Designing a minibinder for a MaoC family dehydratase from Blastomonas

Target sequence: MAGKFFDEWNIGDRIEHEIRRTVTETDNLLFTTMTHNPQPLHLDVEAAKAGEFGQILVNGTFTFSLMIGLSVGDTTLGTLVANLGYDKLVMPKPVFIGDTMRATSEVTELKESKSRPNAGIVTFTHDLINQRNEVVCRCLRSALLKKREA

Starting binder sequence: HSVIDFARLREIARKAGKPDASDADLAELQDYLLGLAERAEAAGDKARDTPVILAVTNLAESFAHQVKYAGSLSKEQLRSRGRIFLRVMDVLGR

Folding the sequences together gives this model.
Amino acid sequence: MAGKFFDEWNIGDRIEHEIRRTVTETDNLLFTTMTHNPQPLHLDVEAAKAGEFGQILVNGTFTFSLMIGLSVGDTTLGTLVANLGYDKLVMPKPVFIGDTMRATSEVTELKESKSRPNAGIVTFTHDLINQRNEVVCRCLRSALLKKREA
Amino acid sequence: HSVIDFARLREIARKAGKPDASDADLAELQDYLLGLAERAEAAGDKARDTPVILAVTNLAESFAHQVKYAGSLSKEQLRSRGRIFLRVMDVLGR
Repeated sequence: MAGKFFDEWNIGDRIEHEIRRTVTETDNLLFTTMTHNPQPLHLDVEAAKAGEFGQILVNGTFTFSLMIGLSVGDTTLGTLVANLGYDKLVMPKPVFIGDTMRATSEVTELKESKSRPNAGIVTFTHDLINQRNEVVCRCLRSALLKKREA
Repeated sequence: HSVIDFARLREIARKAGKPDASDADLAELQDYLLGLAERAEAAGDKARDTPVILAVTNLAESFAHQVKYAGSLSKEQLRSRGRIFLRVMDVLGR
């Protein structure tokens, strides 16, 4: 699986990424503690039972990272110079342990780089979607990609 | 050589996480976690050698930070910490 160069993308290009990922206790506990987040909402089963959702809420920053990771292999792998930024990150629906995720990406903008003639900027809309076909995470990602041509 | 005596921490966390944990149980957890945070800081990179060591270490450092700025924690906060540490060790320490 390999990414495409800037020259190979068109606005409206859409990819349904193949890897499915079921969220585990390990995912949430490790990511949350690895990033120094001590929130009982993500970590304490008893506190979460009493909370808004009645169970552990998976850390939204984990689901964001998973969404990006699921998209890399057939978008930007090997062609990325750098990610320039993420915009409009939203979590429309909660994620729970046991939910199974898939991702989609769509190209919404293409832009030449003024400072790098051998690269261009691709803007992707990324969606993370659960087993009920609900979007649980969405963002815009601006990626600086190499051009295939010198 | 681990900076964490997991058998001891597991027992301390189990006692503190019970609904009826005594003040002594909660104090033992607090004292142990403050000491763990100090040892982990001194150990540097070894304080994060495995996933479970990393998770426990980060939680202990966050706990020490909370105690420093809050002064004291409620019984509910200490019981919650006991439950969290126990679960982390049970899940990540397999």

Every structure and binding outcome here is a prediction from computer modeling, not a measurement.

Problem: Assess whether A64L, in the binder's fourth helix, damages predicted binding relative to the baseline, the best design so far, which is initially the starting sequence.

Solution: It doesn't; predicted binding is stable. Neither alanine nor the larger leucine makes lasting contact with the target, so the added bulk seems to have nothing to grip. Binder Arg83 loses some packing against target Asp44, at no evident cost. The swap is not kept.

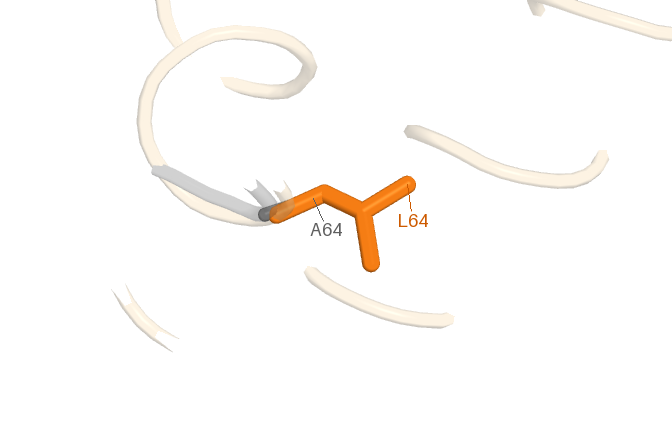
A64L, with no target residue near enough to draw; close-ups show old side chains in gray, new ones in orange and target residues in blue. In every panel, a dashed line is a polar contact in that particular model; the text counts only contacts that most of the models share.

Problem: Briefly, what does R83M, in the fifth helix, do to predicted binding?

Solution: It impairs it severely. Binder Arg83 forms a salt bridge with target Asp44 and lies against both Asp44 and Glu46. With methionine, which is long but uncharged, the binder cannot be placed reliably on the target. This acidic patch probably needs a positive partner, and arginine stays.

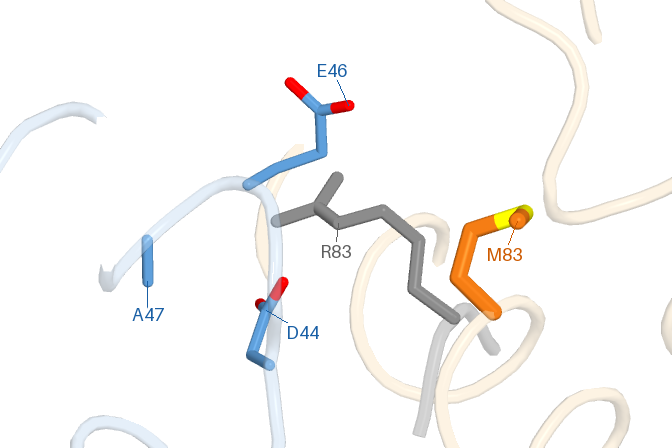
R83M with target Asp44, Glu46 and Ala47.

Problem: Should K46A, in the third helix, be considered a downgrade from the baseline?

Solution: No, it is predicted to be essentially a lateral move. Binder Lys46 has no persistent contact with the target, nor does alanine, which likely explains why the charge is not missed. The baseline is unchanged.

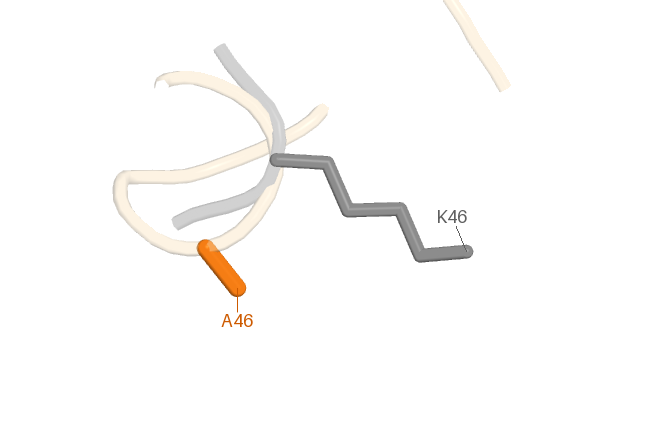
K46A, with no target residue near enough to draw.

Problem: Does combining R83H and R87F in the fifth helix hurt predicted binding?

Solution: Yes, badly. In the baseline, binder Arg83 pairs with target Asp44, while Arg87 pairs with target Glu25 and rests against Leu29 and Val45. After the swaps, no dependable bound arrangement emerges. Histidine is mostly neutral and phenylalanine is uncharged, so losing the salt bridges is a plausible cause, though this design cannot divide the blame. Both swaps are dropped.

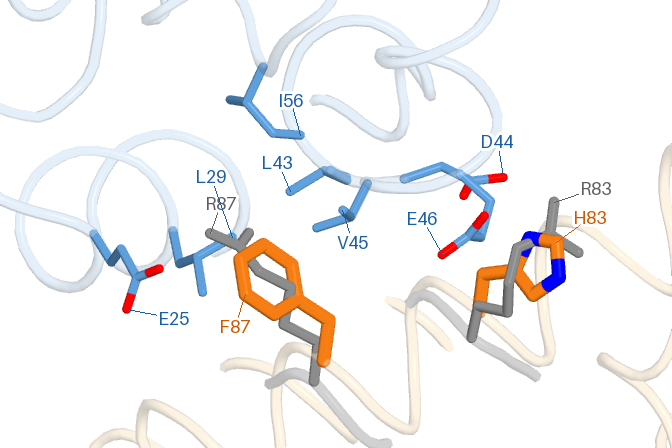
R83H and R87F with target residues including Glu25, Leu29, Asp44, Val45 and Glu46.

Problem: Rate E61Q, in the fourth helix, as positive, negative or null for predicted affinity.

Solution: Null, most likely. Binder Glu61 only grazes target His36, and its neutral counterpart glutamine does the same, so the charge seems to matter little. Binder Glu76 comes near the similarly charged target Asp44, without a clear net penalty. Glu61 is retained.

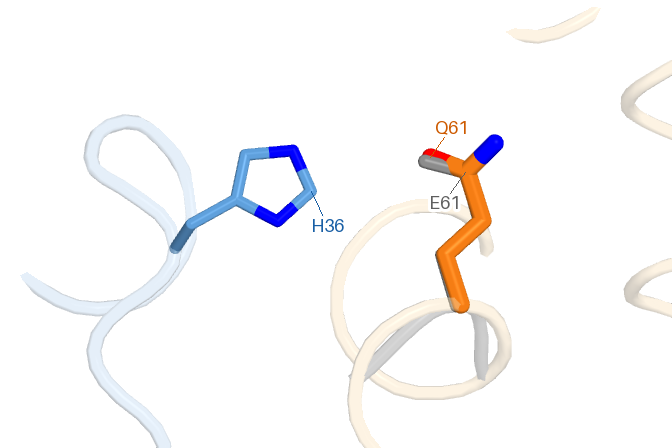
E61Q with target His36.

Problem: Assess whether R83H on its own damages predicted binding.

Solution: It does; predicted binding suffers. Binder His83 still lies against target Asp44 and Glu46, but the salt bridge is gone. As with methionine, filling the space appears to be no substitute for the charge. The loss is milder than with both R83H and R87F, suggesting that replacing Arg87 adds harm of its own in that pair. Arg83 stays.

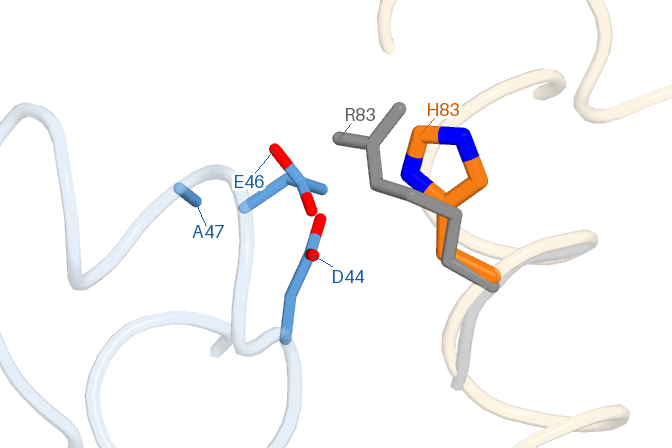
R83H with target Asp44, Glu46 and Ala47.

Problem: Briefly, how does P51V, in the fourth helix, affect predicted binding?

Solution: It impairs it. Binder Pro51 just brushes target Leu30, whereas valine settles against it. A closer hydrophobic contact would ordinarily seem helpful, so the contacts do not explain the loss. Proline's rigid ring may help shape this part of the binder, and it is retained.

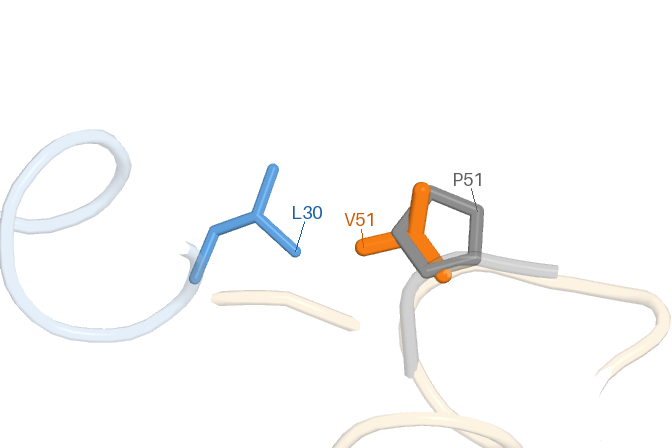
P51V with target Leu30.

Problem: Is the design with L54E and N58Q, both in the fourth helix, a downgrade from the baseline?

Solution: Yes, a predicted downgrade. Binder Leu54 has a hydrophobic contact with target Met34 that the charged glutamate gives up. Binder Asn58 hydrogen bonds to the backbone of target Thr33 and Met34, and to His36. The longer glutamine touches these residues but keeps only the bond to Met34. Binder Ser62 also loses contact with target Pro38. Either swap could be responsible, and neither is kept.

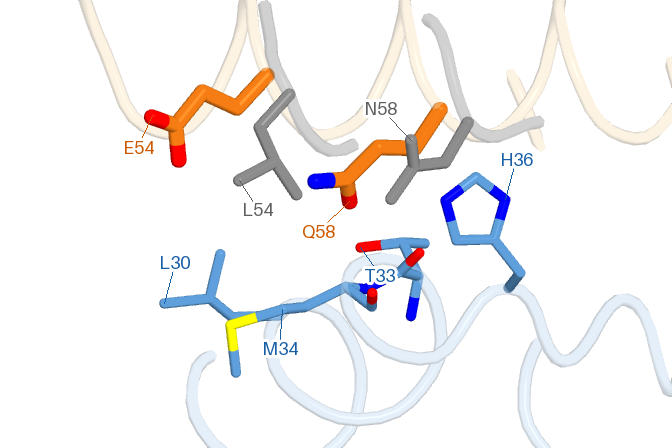
L54E and N58Q with target Leu30, Thr33, Met34 and His36.

Problem: Does pairing R81Y with F85L in the fifth helix hurt predicted binding?

Solution: No, it helps. Binder residue 81 only skims target Pro38 as either arginine or tyrosine, and residue 85 makes no lasting target contact before or after. Elsewhere, binder Val91 gains contact with target Thr26, while Arg83 loses packing against target Asp44 and Arg87 against target Val45. These changes offer no clear explanation, and neither swap can be credited alone. Both enter the new baseline.

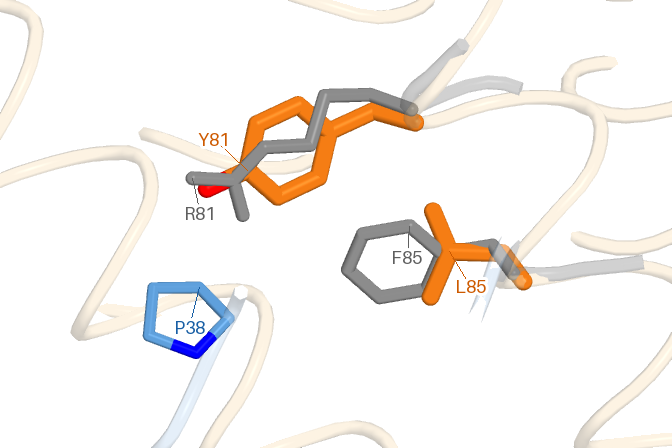
R81Y and F85L with target Pro38.

Problem: Rate A55V, in the fourth helix, as positive, negative or null for predicted affinity.

Solution: Strongly negative, most likely. Binder Ala55 sits against target Thr33. Valine touches both Thr33 and Leu30, and the binder shifts on the target. The likely reading is that a methyl group fits this spot, while a branched side chain pushes the surfaces out of register. Alanine stays.

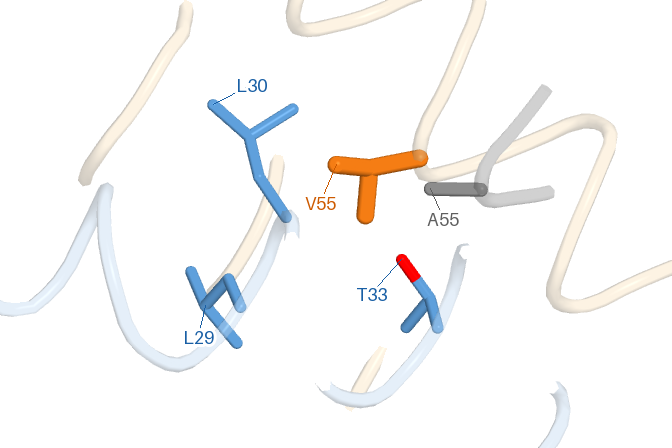
A55V with target Leu29, Leu30 and Thr33.

Problem: Assess whether N58L, in the fourth helix, damages predicted binding.

Solution: It does; predicted binding suffers greatly. In the current baseline, binder Asn58 hydrogen bonds to the backbone of target Thr33 and Met34 and leans on His36. Leucine is similar in size and touches these same residues, but its side chain cannot hydrogen bond. Binder Leu54 also loses contact with target Met34. Together with the glutamine design, this suggests that the site wants a polar amide with just the right reach. Asn58 is retained.

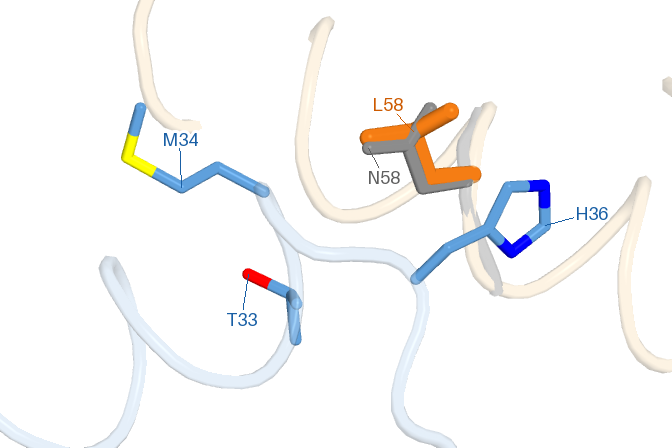
N58L with target Thr33, Met34 and His36.

Problem: Briefly, what does Y81F, in the fifth helix, do to predicted binding?

Solution: It has no appreciable effect. Binder Tyr81 makes glancing contact with target Pro38, and phenylalanine loses even that. The tyrosine hydroxyl therefore seems dispensable, although this does not settle which swap drove the earlier gain. The baseline keeps Tyr81.

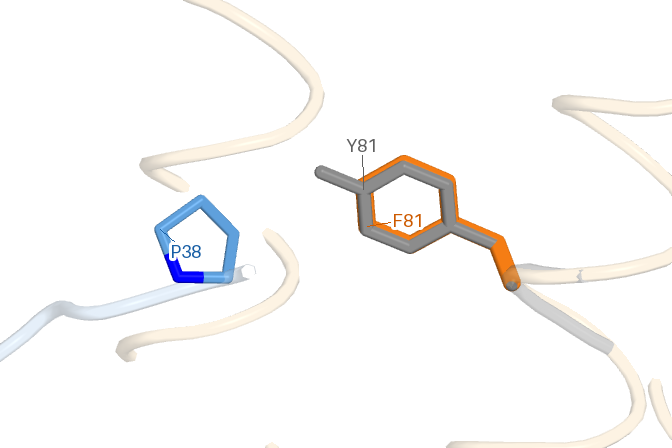
Y81F with target Pro38.

Problem: Should S62D, in the fourth helix, be considered a downgrade from the baseline?

Solution: No, it is a predicted upgrade. Binder Ser62 rests against target Pro38. Aspartate preserves that contact and also reaches target His36, lying against it and forming a hydrogen bond. A carboxylate is a good acceptor for a histidine ring's NH, which plausibly outweighs the contact lost between binder Val91 and target Thr26. S62D joins the baseline.

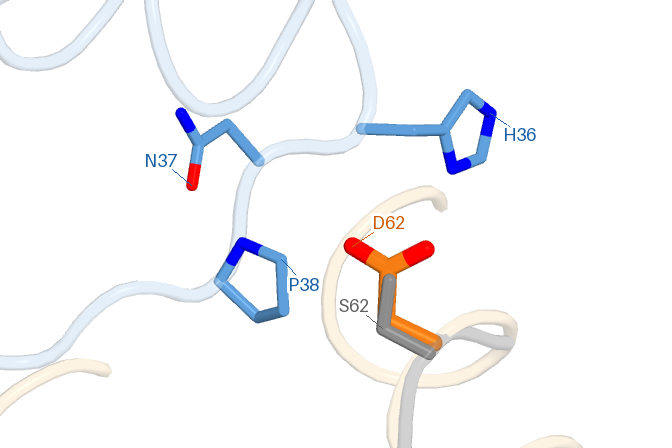
S62D with target His36, Asn37 and Pro38.

Problem: Does A55P, in the fourth helix, hurt predicted binding?

Solution: Yes, severely. Proline touches target Leu30 in place of Thr33, the partner of binder Ala55. Binder Leu54 loses target Met34, binder Leu92 trades target Thr26 for Leu30, and binder Asn58 regains a hydrogen bond to target His36. Like valine, proline probably takes up too much room, and its lack of a backbone NH may also disturb the helix. The swap is dropped.

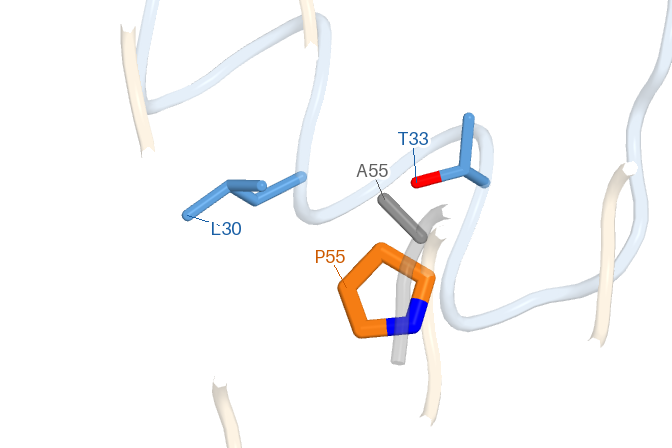
A55P with target Leu30 and Thr33.

Problem: Rate I53R, in the fourth helix, as positive, negative or null for predicted affinity.

Solution: Positive, most likely. Neither isoleucine nor arginine makes sustained contact with the target, so the effect appears indirect. Binder Asn58 recovers its hydrogen bond to target His36, while binder Val91 meets target Thr26 and binder Leu92 meets target Leu30. The binder may be seated better, though the contacts do not show how arginine brings that about. I53R is kept.

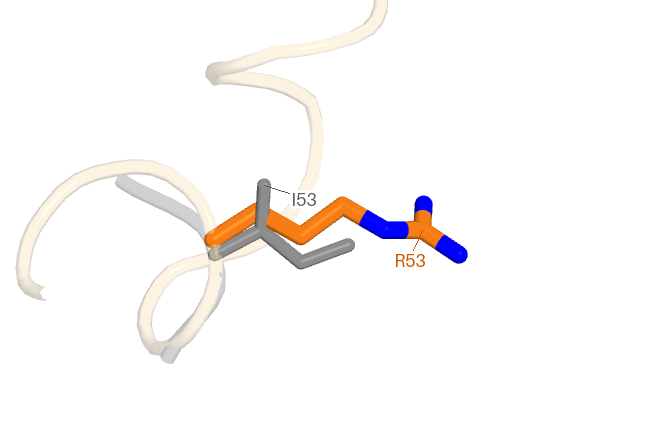
I53R, with no target residue near enough to draw.

The best design overall carries I53R, S62D, R81Y and F85L. It is predicted to bind far better than the starting sequence, with a confidently modeled interface.

Final binder sequence: HSVIDFARLREIARKAGKPDASDADLAELQDYLLGLAERAEAAGDKARDTPVRLAVTNLAEDFAHQVKYAGSLSKEQLRSYGRILLRVMDVLGR

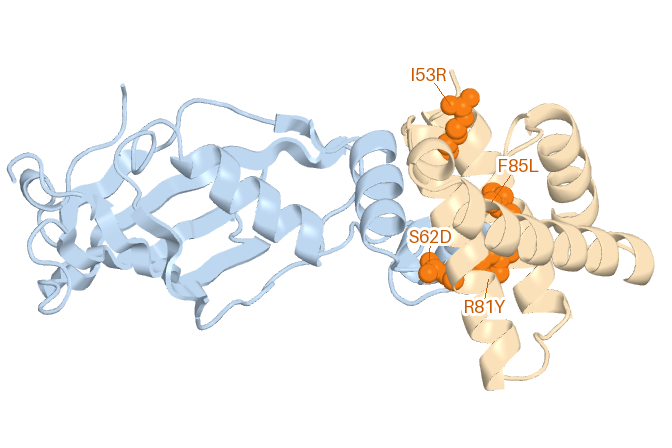
The final complex, with the target in pale blue, the binder in pale orange and side chains that differ from the start as orange spheres.

For this target, the predictions favor an interface carried by the binder's fourth and fifth helices. On the fourth, they favor a small alanine at 55 against target Thr33, asparagine at 58 bonding to the backbone of target Thr33 and Met34, and aspartate at 62 bonding to target His36. Binder Leu54 and Leu59 add hydrophobic contact with target Met34 and Thr33, respectively.

On the fifth helix, they favor arginine at 83 opposite target Asp44 and, on less direct evidence, arginine at 87 opposite target Glu25. Binder Ser80 hydrogen bonds to Asp44, while Ile84, Val91 and Leu92 cover target Leu43, Thr26, Leu29 and Leu30, although these binder positions remain untested. Arg53 and the pair of Tyr81 and Leu85 are also favored, despite having little or no direct contact.

The predictions argue against removing the positive charge at 83, enlarging Ala55, giving up the hydrogen bonds of Asn58, or replacing Pro51 with valine. Extra hydrophobic contact is not enough in itself: the modeled complexes favor side chains whose size, charge and hydrogen bonding match the target surface they face.